Antibody variants against an HTH cro/C1-type domain protein

The target is an HTH cro/C1-type domain-containing protein from Comamonadaceae.

Target sequence: MKAAEWIDKVKAARGWETDYKVAKELGITRNAISNFRGGRSQTMDEGTALKVAHALGIEPAGIIIDQVAERSKDEGLRTALHKAAAGLGLYIM

Starting antibody Fv, with heavy (HC) and light (LC) chains each numbered sequentially: VH: EVQLVESGGGLVQPDGSLRLSCAVSGYTSGSFQVVNWIRQTPGKGLEWVASVNSNGWKKYNPSVKGRITISRDGSKNTFYLQMNSLRAEDTAVYYCAKVDDKSEFSALAVWGQGTLVTVSS VL: DIQLTQSPSSLSASVGDRVTITCRASKSLSDDGINDLNWYQQKPGRAPKLLIYAASNLQSGVPSRFSGSGSGTDFTLTISSLQPEDFATYYCQQFDERPYTFGQGTKVEIK

All structures and outcomes here are computed predictions about the interface, and none is a measurement.

The first candidate is HC Val34Ala, in CDR-H1, where the valine rests against target Glu17. It ranks lower than the starting design, which is kept. The prediction cannot place this variant reliably, so its contacts are unknown. The smaller side chain may leave Glu17 less well supported, but that is a guess.

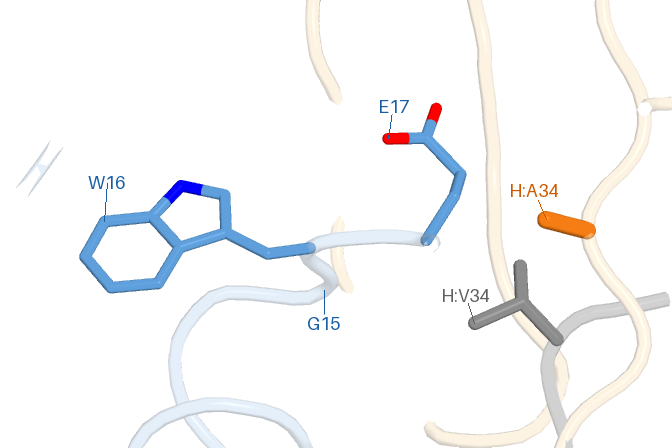
HC Val34Ala beside target Gly15, Trp16 and Glu17, with the old side chain in gray, the new one in orange and target residues in blue. Dashes in these pictures mark polar contacts in a single prediction; the text counts only contacts that most of the models share.

LC Asp31Tyr replaces a CDR-L1 aspartate that touches only target Lys24. Predicted binding is greatly improved, and this becomes the best design so far. The tyrosine lies against target Tyr20, Ala23, Lys24 and Gly27 and hydrogen bonds to the backbone of Ile28. Its ring probably covers a stretch of helix and loop that aspartate is too short to reach. Elsewhere, HC Glu104 engages target Thr18 and Arg30, and LC Asp32 bonds to the Arg30 backbone, while LC Asp36 gives up its polar links to target Tyr20 and Lys24.

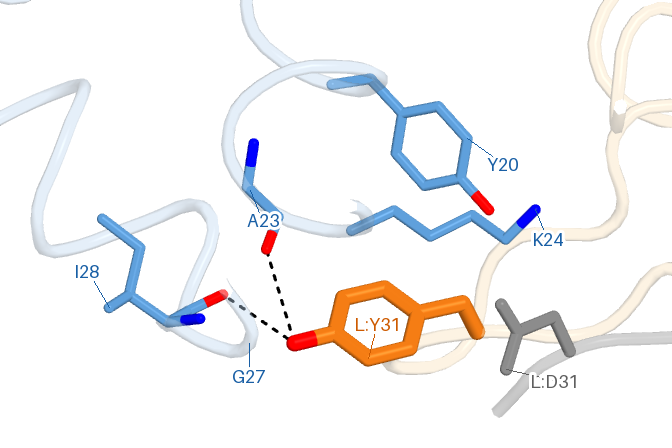
LC Asp31Tyr with target Tyr20, Ala23, Lys24, Gly27 and Ile28.

HC Phe32Tyr adds a hydroxyl to a CDR-H1 ring that sits against target Ala12. The candidate outperforms the best design so far in silico and is carried forward, so later swaps are made with both tyrosines present. The new residue keeps the Ala12 contact, extends to target Lys11 and hydrogen bonds to the backbone at Lys11 and Trp16. The hydroxyl likely satisfies exposed backbone groups where the helix gives way to a loop. LC Asp32 also gains a salt bridge and a further hydrogen bond with target Arg30.

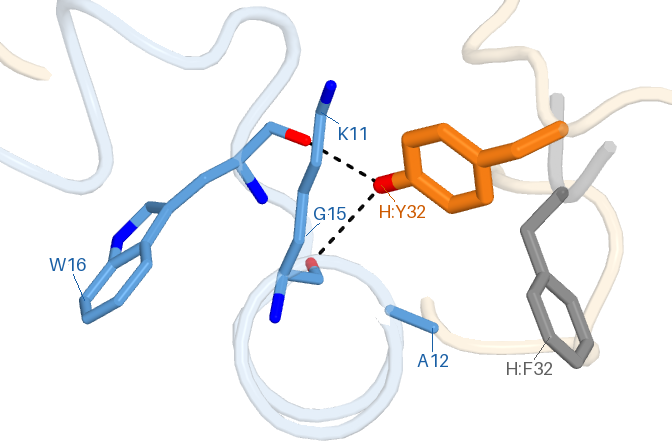
HC Phe32Tyr with target Lys11, Ala12, Gly15 and Trp16.

In CDR-L3, LC Arg98Leu exchanges an arginine that forms a salt bridge with target Glu17 and a hydrogen bond to the Gly15 backbone. This candidate comes out far behind in the prediction and is dropped. Leucine makes no consistent contact with the target, and HC Asn36 and LC Phe95 also lose touch with Glu17. The arginine seems both to balance the glutamate's charge and to help hold it among its other partners.

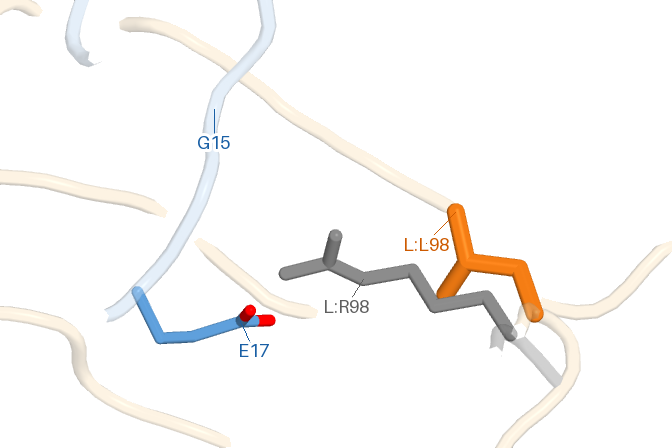
LC Arg98Leu with target Gly15 and Glu17.

HC Asn53Ser shortens a CDR-H2 residue that hydrogen bonds to the backbone of target Ala12. Predicted binding is essentially unchanged, and Asn53 stays. Serine has no lasting contact of its own, but nearby HC Asn55 takes up a hydrogen bond to the Ala12 backbone, which may make up for the loss.

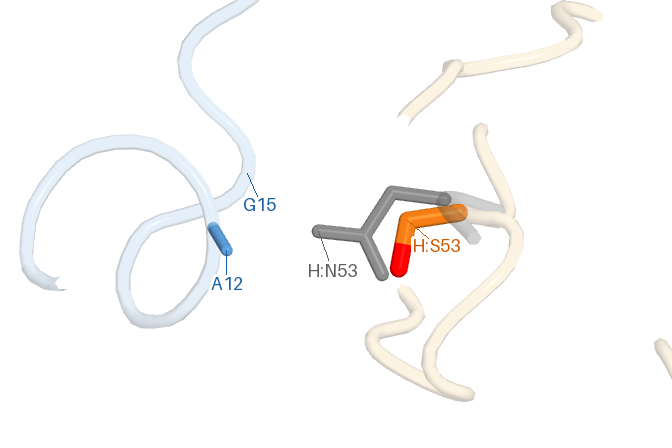
HC Asn53Ser with target Ala12 and Gly15.

The next swap, HC Val99Ile, enlarges a CDR-H3 valine lying against target Glu17 and Thr18. It ranks about level with the best design so far and is not kept. Isoleucine touches Glu17 alone, and HC Glu104 loses its bonds to target Thr18 and Arg30. The extra carbon appears to fit without adding anything useful.

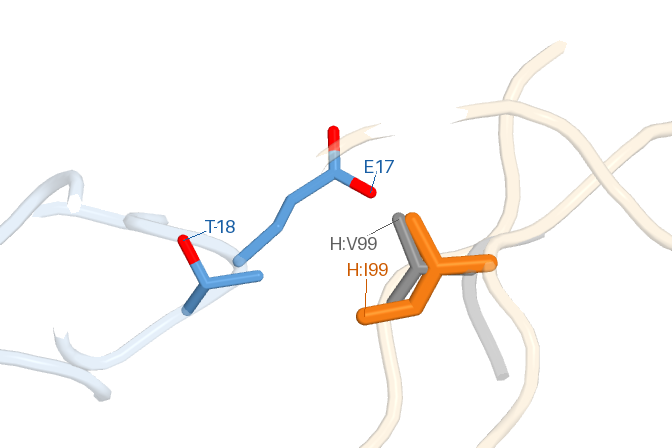
HC Val99Ile with target Glu17 and Thr18.

HC Val34Lys puts a positive charge in place of the valine that rests against target Glu17. The candidate underperforms badly in silico and is set aside. Lysine does form a salt bridge with Glu17, but the antibody settles into a different position, and HC Tyr32 loses its hold on target Lys11 and Ala12. A long, charged side chain probably cannot fit here without disturbing its neighbors. Taken with the alanine result, this suggests that the site suits something close to valine in size.

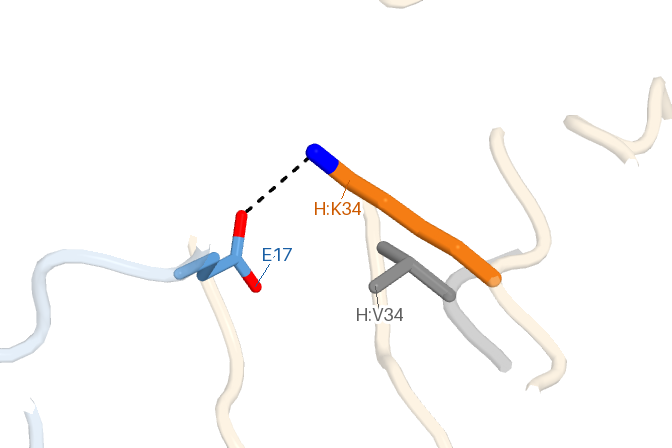
HC Val34Lys with target Glu17, the old binder laid onto the new pose.

HC Ser106Thr adds a methyl group to a CDR-H3 serine that hydrogen bonds to target Thr18. The ranking hardly moves, and serine is retained. Threonine makes the same bond, so the hydroxyl is plausibly the working part of either residue.

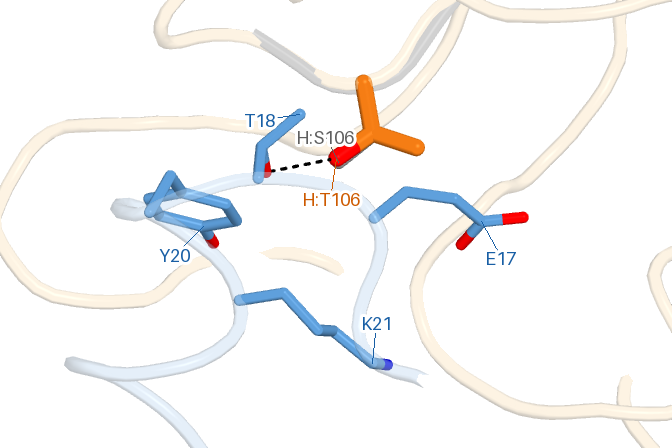
HC Ser106Thr with target Glu17, Thr18, Tyr20 and Lys21.

LC Asp36Phe, in CDR-L1, replaces an aspartate that now only leans on target Tyr20. It comes out roughly even in the prediction and is not adopted. The ring reaches target Tyr20, Lys21 and Lys24, and HC Glu104 and Phe105 gain contact with Tyr20. However, LC Tyr31 loses its contact with that residue, and the salt bridges to target Arg30 disappear. These gains and losses may simply cancel.

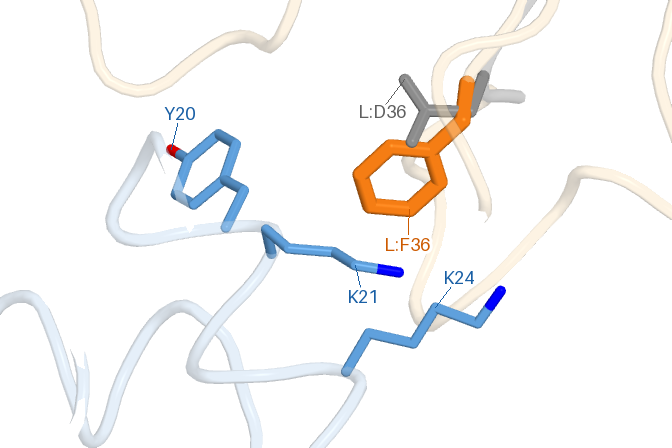
LC Asp36Phe with target Tyr20, Lys21 and Lys24.

HC Phe105Trp enlarges a CDR-H3 ring that just grazes target Thr18. Predicted binding stays about the same, so phenylalanine remains. Tryptophan lies against target Arg30, while LC Asp32 no longer nestles against that arginine. One contact seems to have been traded for another.

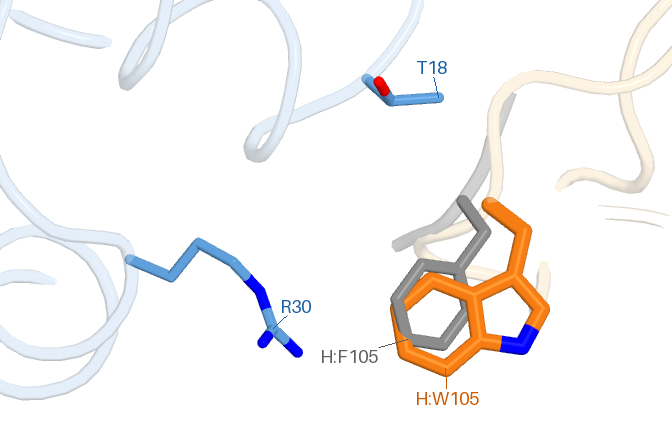
HC Phe105Trp with target Thr18 and Arg30.

LC Ile34Met alters a CDR-L1 side chain that touches target Tyr20 and Arg30. The candidate ranks alongside the best design so far without replacing it. Methionine reaches the same residues, which suggests that a flexible nonpolar chain serves as well here as a branched one.

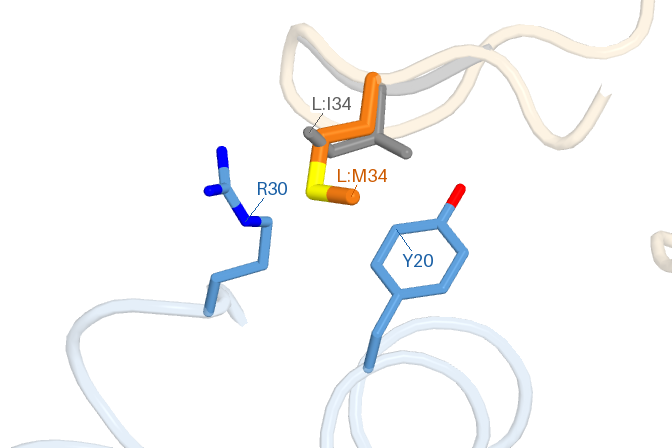
LC Ile34Met with target Tyr20 and Arg30.

LC Asp36Pro returns to the aspartate beside target Tyr20. Predicted binding is sharply reduced, and the swap is discarded. Proline still touches Tyr20, but LC Tyr31 loses target Gly27, LC Phe95 loses target Glu17, and LC Asp32 loses its salt bridge to target Arg30. Because phenylalanine is tolerated here, the missing charge is an unlikely cause. Proline restricts the backbone and lacks an amide hydrogen, so it may distort CDR-L1, although the contacts alone do not establish this.

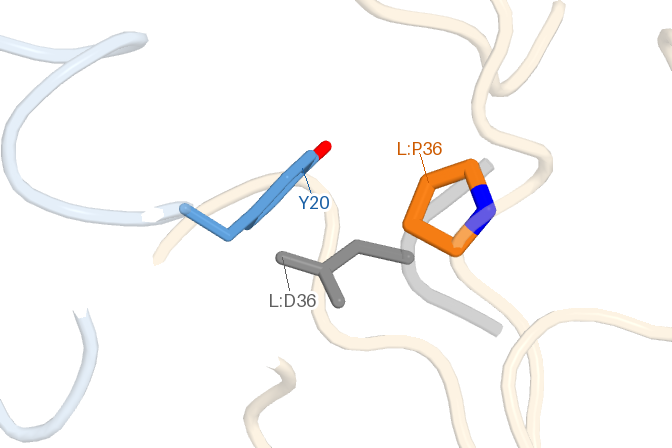
LC Asp36Pro with target Tyr20.

LC Ile34Leu moves the branch point of the isoleucine that meets target Tyr20 and Arg30. In silico it performs much like the best design so far, which keeps its isoleucine. Leucine preserves both contacts, and the LC Tyr31 backbone gains a hydrogen bond to target Tyr20 with no evident benefit. As with methionine, the exact shape seems to matter little.

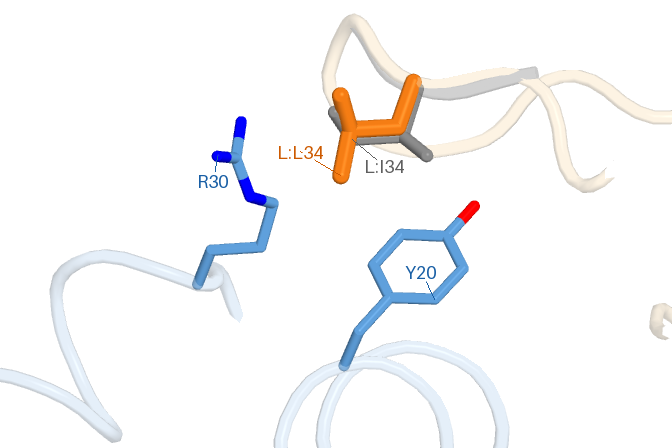
LC Ile34Leu with target Tyr20 and Arg30.

HC Asn55Phe puts an aromatic ring where a CDR-H2 asparagine touches target Ala12. The prediction shows no real difference, and the swap is left out. Phenylalanine also touches only Ala12, so its added bulk apparently finds no further surface to cover. LC Asp32 loses its salt bridge and a hydrogen bond to target Arg30 without a clear cost.

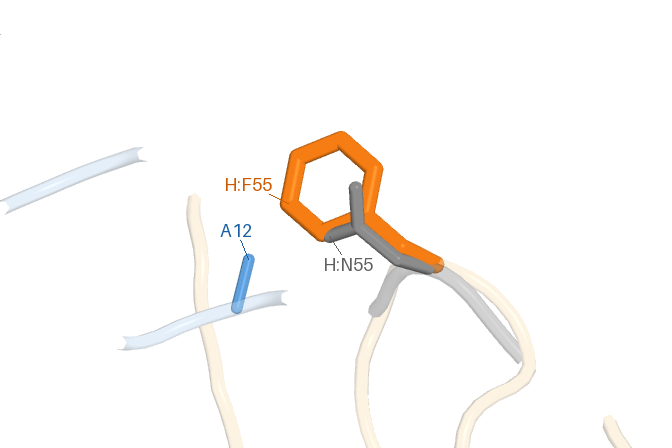
HC Asn55Phe with target Ala12.

HC Asn53Leu substitutes a nonpolar residue of similar size for the asparagine bonded to the target Ala12 backbone. This candidate ranks lower and is not kept. Leucine presses against target Ala12 and Gly15, and the hydrogen bond is gone. Serine also loses that bond, but there HC Asn55 supplies a replacement, and here none appears. Leucine may therefore cover a polar backbone group while leaving it unpaired. The LC Asp32 links to target Arg30 weaken with both swaps, so they do not explain the difference.

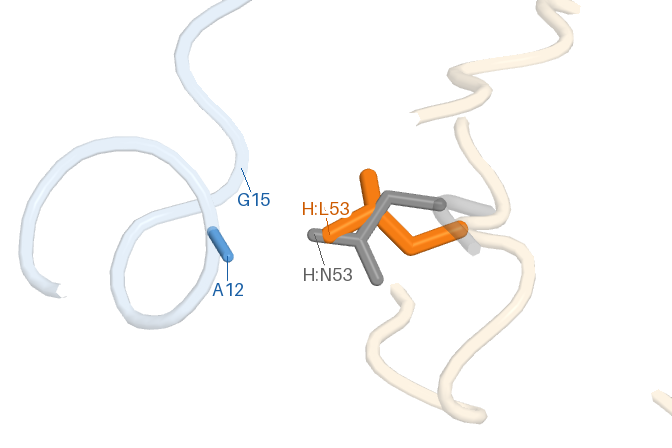
HC Asn53Leu with target Ala12 and Gly15.

LC Arg98Tyr sets a polar aromatic residue in place of the arginine that holds target Glu17 and the Gly15 backbone. It falls far behind in the prediction, and arginine stays. Tyrosine only brushes Gly15, and LC Tyr100 loses its hydrogen bond and other contact with Glu17. As with leucine, removing the charge appears to loosen the wider network around the glutamate, and a hydroxyl does not make up for it.

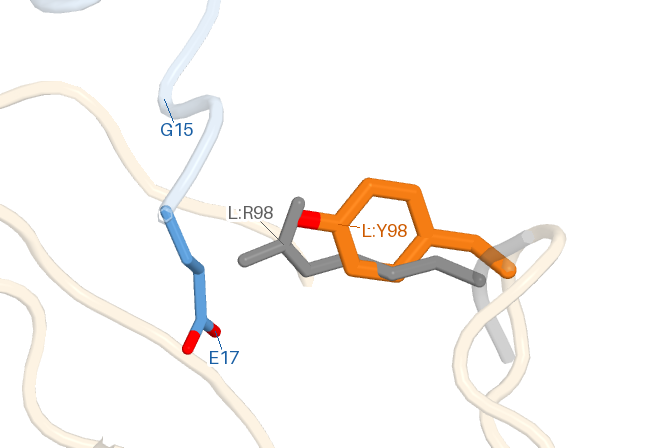
LC Arg98Tyr with target Gly15 and Glu17.

The best design overall combines LC Asp31Tyr and HC Phe32Tyr. It ranks far higher than the starting design, with moderate confidence in its predicted interface.

Final sequence: VH: EVQLVESGGGLVQPDGSLRLSCAVSGYTSGSYQVVNWIRQTPGKGLEWVASVNSNGWKKYNPSVKGRITISRDGSKNTFYLQMNSLRAEDTAVYYCAKVDDKSEFSALAVWGQGTLVTVSS VL: DIQLTQSPSSLSASVGDRVTITCRASKSLSYDGINDLNWYQQKPGRAPKLLIYAASNLQSGVPSRFSGSGSGTDFTLTISSLQPEDFATYYCQQFDERPYTFGQGTKVEIK

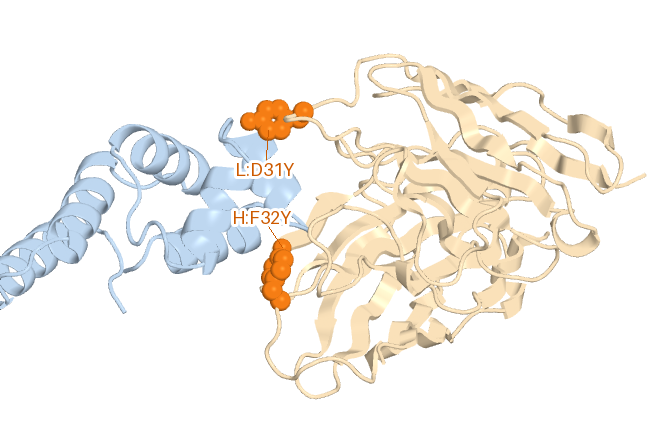
The whole final complex, with the target in pale blue, the binder in pale orange and the side chains that differ from the start as orange spheres.

For this target, the predictions favor a binder centered on the loop residue Glu17. LC Arg98 supplies the opposite charge, HC Asn36 and LC Tyr100 supply hydrogen bonds, and HC Val34, HC Val99 and LC Phe95 lie against it. Of the residues tried, arginine is strongly preferred at LC 98 and valine is preferred at HC 34.

On either side of that center, the predictions favor tyrosines that cover surface while bonding to the target's backbone. LC Tyr31 does so along the helix from target Tyr20 to Lys24 and the loop at Gly27 and Ile28, and gives the largest computed gain. HC Tyr32 does so at target Lys11, Ala12 and Trp16. Supporting positions appear to suit a small polar residue at HC 53, a hydroxyl at HC 106 and a medium-sized nonpolar side chain at LC 34. LC Asp96 pairs with target Lys24 but is untested, while the salt bridges to target Arg30 come and go with little effect on rank.

The predictions argue against removing the charge at LC 98, shrinking HC 34 or putting lysine there, placing leucine at HC 53, and introducing proline at LC 36. Extra bulk at HC 55, HC 99, HC 105 or LC 36 is tolerated but brings no predicted gain, even where it adds contacts.